# Fitting a nanobody to an SCP2 domain-containing protein

The starting design is a 120-residue nanobody that sits across several strands and neighbouring loops of an SCP2 domain-containing protein from Bacillaceae. All structures and outcomes here are computed, and none has been tested by experiment.

Target sequence: MLELLRVLVEEVNTRGHLASLLTNQLTVLLRSEEEEVILKIENGQLILNQNQEERVDVVISGKNPDLNKLVLGEIKLRTASKNNEIDLKSTMRASLLLESLFILAIPKQNQFIAG

Starting nanobody: QVQLQESGGGLVQAGGSLRLSCAASGSTYPIIYMGWYRQAPGKQRELLASINEAGKTNYADSVKDRFTISRDNAKNTVYLQINSLKPEDTAVYYCNSETEDFGGRFERYWGQGTQVTVSS

Residues are numbered sequentially along each chain, without an antibody scheme, and belong to the binder unless assigned to the target.

CDR3 makes much of the contact. F106 rests on target V56, D57, V58, V59 and K89, while E98, R105, E107 and R108 form salt bridges with target R31, D57, R55 and E36, respectively. In CDR1, I32 meets target K89 and Y33 meets target R31. The framework reaches target R31, E36 and Q52. Each round edits the best design so far, called the template.

## Round 1: F106Y+R108A

F106 and R108 hydrogen-bond backbone to backbone with target V56 and E54, respectively, and R108 also touches target L29 and E36. The variant's predicted affinity is far lower than the template's.

No reliable pose emerges. Alanine may simply be too short to replace the arginine, although neither edit is tested alone.

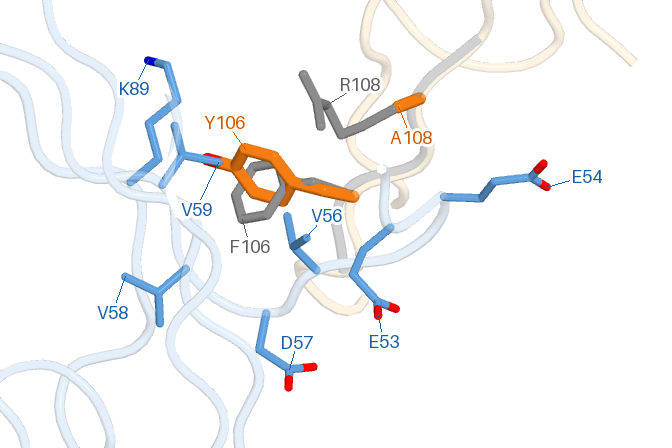
F106Y+R108A laid onto the template's pose near target E54, V56 and K89, with old side chains gray, new ones orange and target residues blue. Throughout, dashed lines are the polar contacts of just the one model drawn; the text follows the consensus of the predictions, so the two can differ.

## Round 2: I32Y+G104K+F106E

I32 leans on target K89, G104 grazes target D57, and F106 covers the target's valine patch, V56, V58 and V59. Following these edits, the nanobody is predicted to bind much more weakly.

Its placement is uncertain. A glutamate would plausibly be unwelcome among the target's valines and beside its acidic D57, but the other edits may contribute.

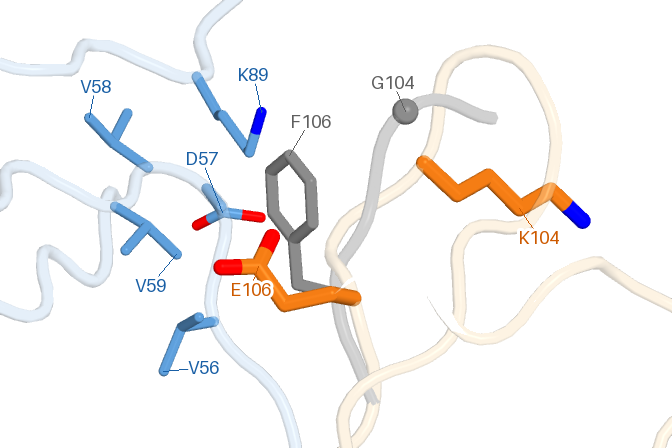
F106E and G104K laid onto the template's pose near target V56, D57, V59 and K89.

## Round 3: F106Y+R108I

F106 occupies the valine patch, while R108 lies against target L29 and pairs with target E36. The variant is modelled as a poorer binder.

Y106 keeps the ring's contacts and adds a hydrogen bond to the backbone of target S90. I108 retains its backbone bond but trades target L29 and E36 for target V56. Isoleucine fares better than alanine did, yet this acidic neighbourhood probably prefers a long side chain with a polar tip.

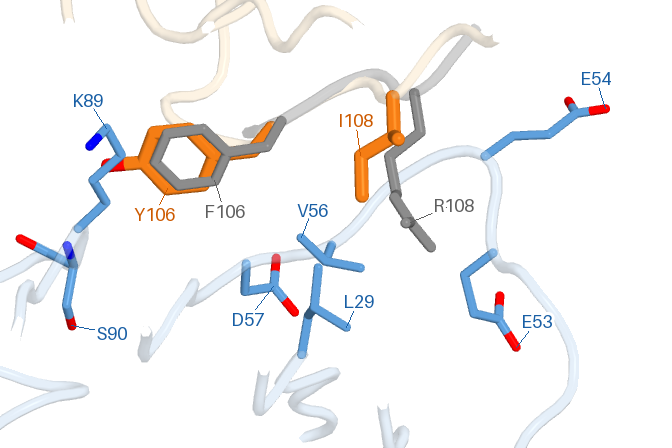
F106Y+R108I with target L29, E54, V56 and S90.

## Round 4: Y33L+E98I

Both residues engage target R31, Y33 by packing and E98 through a salt bridge. Engineered into the template, the pair tightens predicted binding and is carried forward.

L33 still touches target R31, which gains a hydrogen bond from Y37, and I98 settles against target L29 and V59. Covering these hydrophobic strand residues may be worth more than the lost salt bridge, though the credit cannot be divided between the edits.

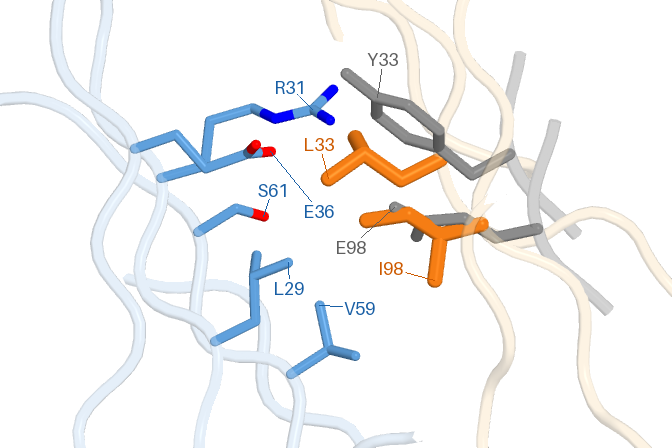
Y33L+E98I with target L29, R31 and V59.

## Round 5: L33M+R105V+F106M

L33 touches target R31, R105 engages target R55 and D57, and F106 fills the valine patch. This variant is expected to bind far less tightly than the template.

There is no dependable pose to inspect. Exchanging a rigid ring for flexible methionine, next to a newly branched residue, may unsettle CDR3.

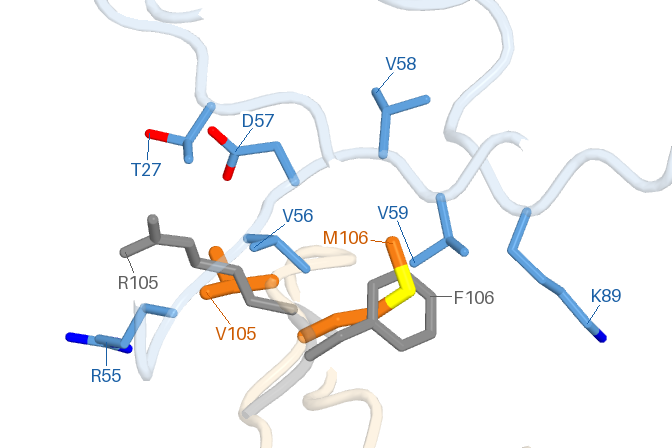
F106M and R105V with target R55, V56, D57 and V59.

## Round 6: M34E+R108I

M34 in CDR1 only brushes target R31, whereas R108 holds target L29 and E36. Computed affinity falls far below the template's.

E34 finds no lasting partner, and I108 again rests on target V56. In CDR2, S50 and N58 lose hydrogen bonds to target R31 and K63, respectively. Removing the polar tip at 108 is again a likely cost.

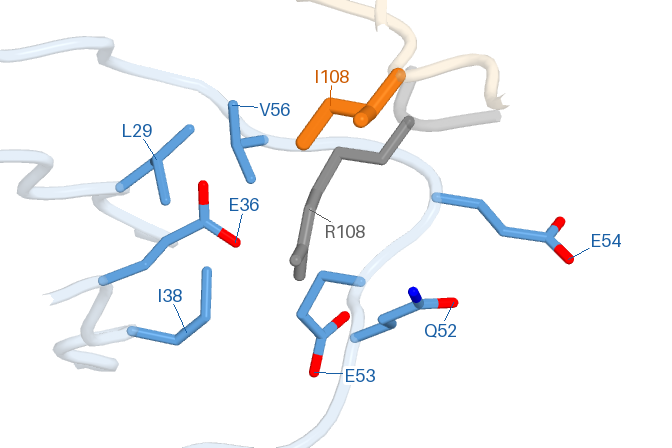
R108I with target L29, E36, E54 and V56.

## Round 7: I32T+Y59T+R108F

I32 contacts target V59 and K89, Y59 in CDR2 skims target E33, and R108 bridges to target E36. After these edits, predicted binding is much weaker.

T32 keeps only target K89, and T59 remains peripheral. F108 lies against target L29, E53 and V56, but the salt bridge is gone, as are framework contacts with target E33 and E34. Nonpolar bulk seems a poor match for the acidic surroundings of position 108.

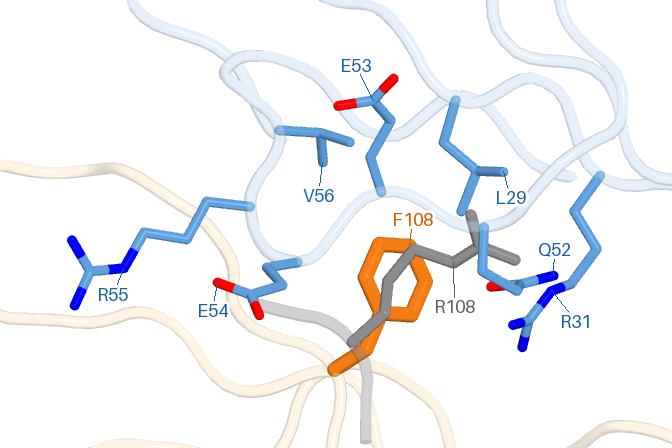
R108F with target L29, E53, E54 and V56.

## Round 8: I32V+M34D

I32 spans target V59 and K89, and M34 scarcely reaches target R31. The variant is modelled as an improved binder and becomes the template.

V32 keeps both contacts with a smaller side chain, and D34 hydrogen-bonds through its backbone to target R31. With no new salt bridge, the gain may reflect better seating of CDR1, which either edit could cause.

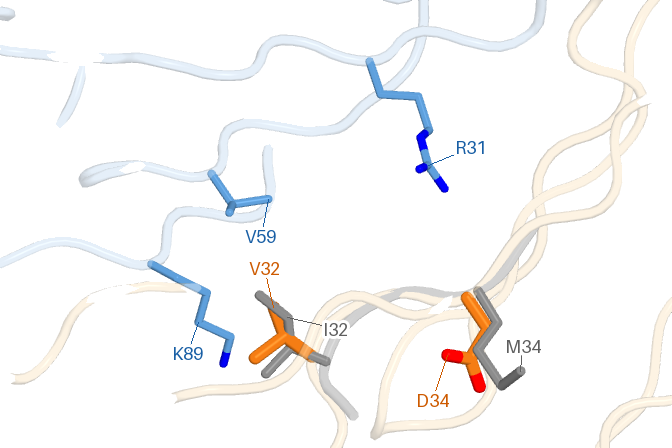
I32V+M34D with target R31, V59 and K89.

## Round 9: E53L+T57S+F106N

In CDR2, binder E53 pairs with target K89 and T57 grazes target K63. F106 covers the valine patch. Built into the template, the edits loosen predicted binding.

L53 has no stable contact, and S57 stays marginal. N106 bonds to the backbone of target V56 and D57 but releases target V58 and K89. The new hydrogen bonds apparently cannot repay the combined loss of the ring and the salt bridge.

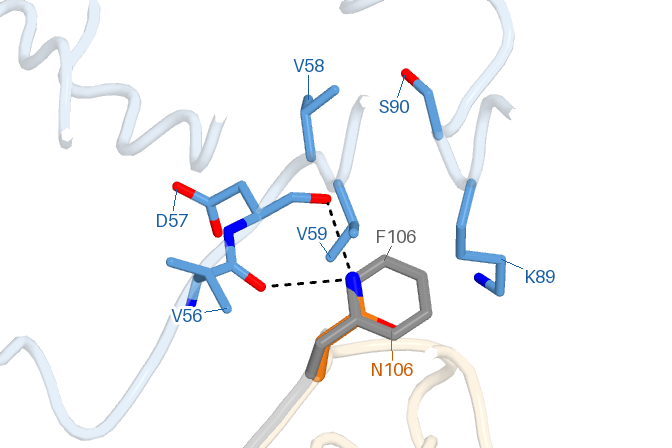
F106N with target V56, D57, V58, V59 and K89.

## Round 10: N58G+D101N

N58 touches target E33 and hydrogen-bonds to target G62 and K63, while D101 in CDR3 brushes target R55. The variant is expected to bind about as tightly as the template, which is retained.

G58 hardly reaches target K63, and N101 has no consistent partner. The contacts of N58 may therefore contribute less than their appearance suggests.

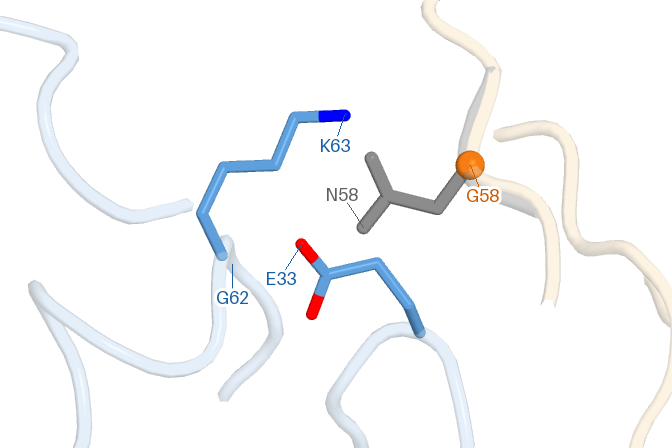
N58G with target E33, G62 and K63.

## Round 11: L33F+N96Q

L33 rests on target R31, and N96 in CDR3 hydrogen-bonds to it. Predicted affinity is far lower than the template's.

F33 extends to target V59, D87 and K89, and Q96 keeps the hydrogen bond. However, V32 loses target K89 and S50 loses target R31. The two larger side chains may gain their room by displacing useful neighbours.

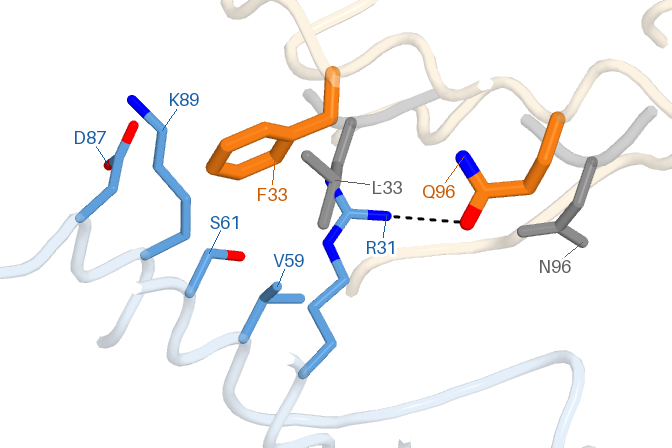
L33F+N96Q with target R31, V59, D87 and K89.

## Round 12: L33T+F106N+E107R

L33 meets target R31, F106 lies on the valine patch, and E107 pairs with target R55. Following the edits, the nanobody is computed to bind much more weakly.

T33 hydrogen-bonds to target R31, but N106 holds only target V56, and R107 merely skims target E54. Lost ring packing is a likely cost, perhaps compounded by a positive charge where target R55 had an acidic partner.

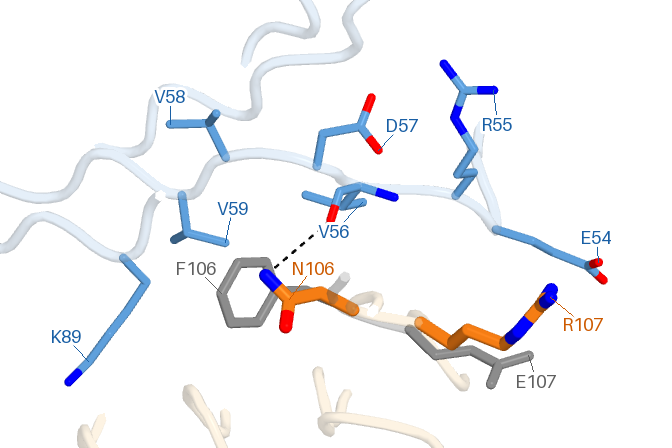
F106N and E107R with target E54, R55, V56 and V59.

## Round 13: E53W+N58D+R105M

Binder E53 and R105 form salt bridges with target K89 and D57, respectively, and N58 bonds to target G62 and K63. The variant behaves in prediction as a weaker binder.

W53 lies on target D87 and K89, M105 lies on target R55 and D57, and D58 pairs with target K63. Losing the acid at 53 may matter, but with so many contacts exchanged, the cause is unclear.

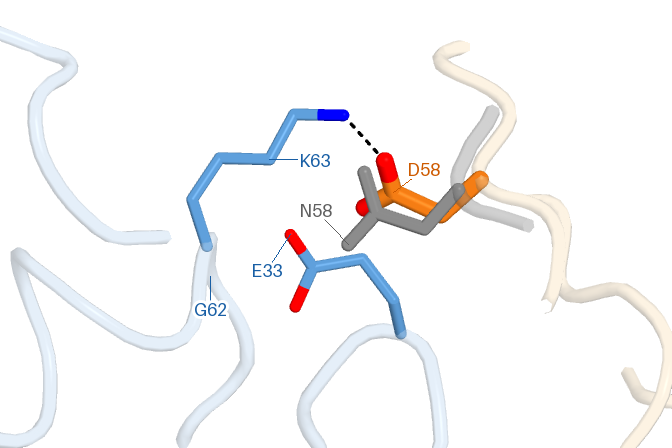
N58D with target E33, G62 and K63.

## Round 14: R105G+F106Y+E107N

R105 and E107 pair with target D57 and R55, flanking F106 on the valine patch. Introduced together, the edits tighten predicted binding and enter the template.

Both salt bridges disappear, leaving G105 and N107 in only light contact. Y106 preserves the ring packing and bonds to the backbone of target S90. Smaller neighbours may let the ring settle better. The earlier setbacks with F106Y could thus stem from the accompanying edits at 108.

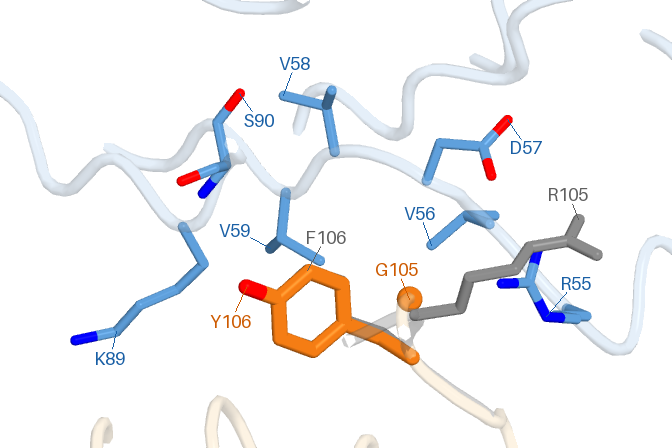
F106Y and R105G with target R55, V56, D57 and S90.

## Round 15: G35D+G105A

G35 in CDR1 grazes target R31, and G105 skims target R55, V56 and D57. This variant is expected to bind less tightly than the template.

D35 forms a salt bridge with target R31, and A105 touches target R55. Meanwhile, L33 and D34 lose target R31, and V32 loses target V59. The new charge pair may come at the expense of the existing CDR1 fit.

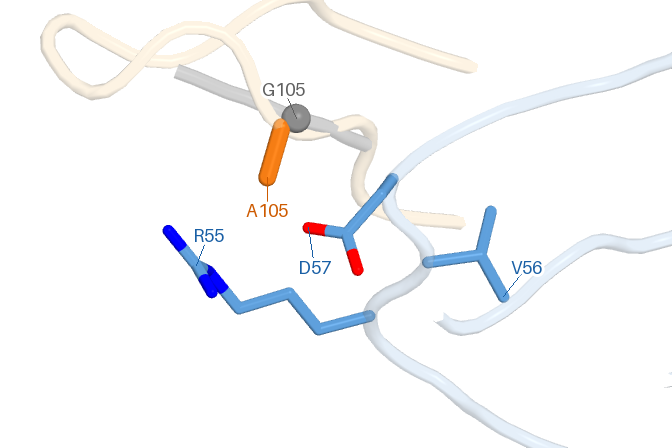
G105A with target R55, V56 and D57.

## Round 16: E53D+T99I+R108Q

Binder E53 pairs with target K89, and T99 in CDR3 has no regular contact. R108 bridges to target E36 but also lies near the positive charge of target R31. Predicted affinity is higher, and the variant becomes the template.

D53 keeps its salt bridge, and I99 remains unengaged. Q108 preserves the bonds to the backbone of target E53 and E54 and adds a hydrogen bond to target N51. A neutral amide plausibly offers polar reach without repelling target R31, although no edit is isolated.

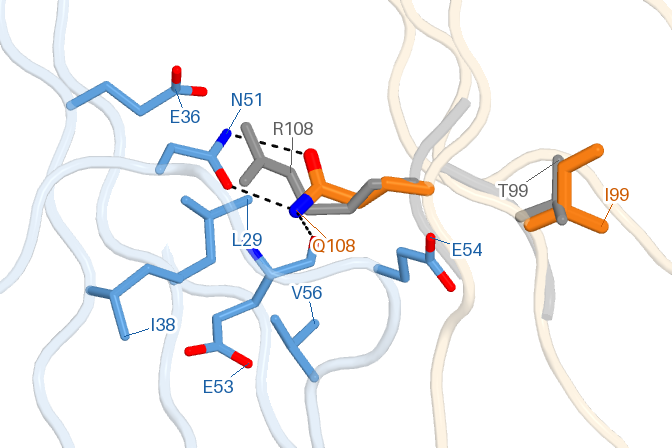
R108Q and T99I with target E36, N51, E53 and E54.

## Round 17: D53Y+Q108D

D53 pairs with target K89, and Q108 bonds to target N51, E53 and E54. After these edits, modelled binding is much weaker.

No trustworthy pose results. Tyrosine cannot keep the salt bridge, and aspartate at 108 would presumably be both too short and repelled by the target's nearby glutamates.

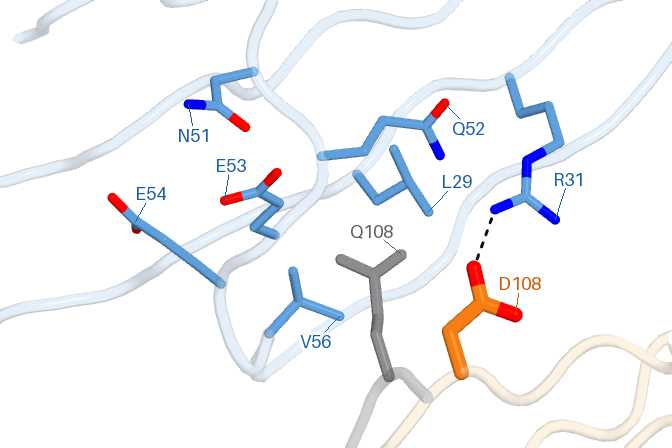
Q108D with target N51, E53 and E54.

## Round 18: N52K+D53S+Q108R

N52 in CDR2 rests on target D87, D53 pairs with target K89, and Q108 bonds to target N51 and the nearby backbone. The variant is modelled as a severely compromised binder.

K52 touches target D87 without forming a salt bridge, and S53 hardly reaches target K89. R108 regains target E36 but lacks the bond to target N51, and Y106 loses target S90. Since earlier templates accommodate arginine at 108, the CDR2 edits may bear part of the cost.

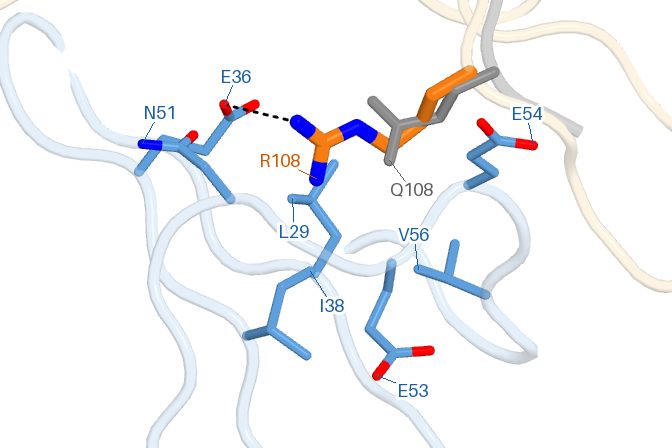
Q108R with target E36, N51 and E54.

## The resulting design

The best design is that of round 16, predicted to bind far more strongly than the start and in a confidently modelled pose. It carries I32V+Y33L+M34D+E53D+E98I+T99I+R105G+F106Y+E107N+R108Q.

Final nanobody: QVQLQESGGGLVQAGGSLRLSCAASGSTYPIVLDGWYRQAPGKQRELLASINDAGKTNYADSVKDRFTISRDNAKNTVYLQINSLKPEDTAVYYCNSIIEDFGGGYNQYWGQGTQVTVSS

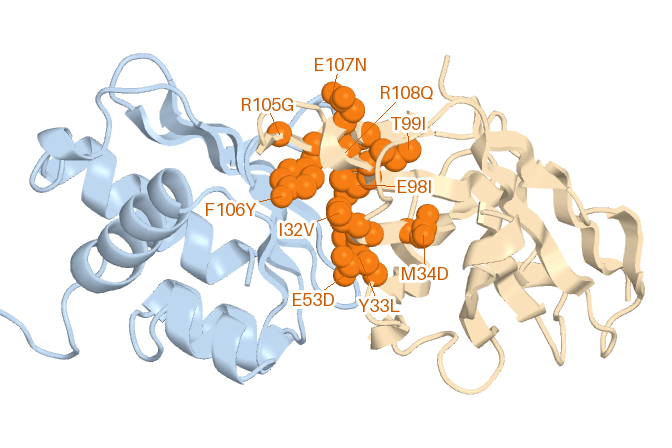
The whole final complex, with the target pale blue, the binder pale orange and side chains that differ from the start as orange spheres.

## What this target wants from a binder

Because the edits come in groups, preferences at single positions are inferences. In CDR3, the predictions favor an aromatic ring at 106 over the target's valine patch, where tyrosine can also reach the backbone of target S90. At 108 they favor a long hydrogen-bond donor, with glutamine in the best design. Both positions also pair backbone to backbone with the target, and a hydrophobic residue at 98 covers target V59.

Elsewhere, they favor modest aliphatic side chains at 32 and 33, against target K89 and R31, and an acid at 53 facing target K89. Y37, S50 and N96 surround target R31 with neutral hydrogen-bonding partners. The salt bridges from 98, 105 and 107 appear dispensable.

The predictions argue against nonaromatic residues at 106, nonpolar or acidic ones at 108, removing the acid at 53, and crowding the established contacts around target R31. They favor a new contact mainly when it leaves the neighbouring fit largely intact.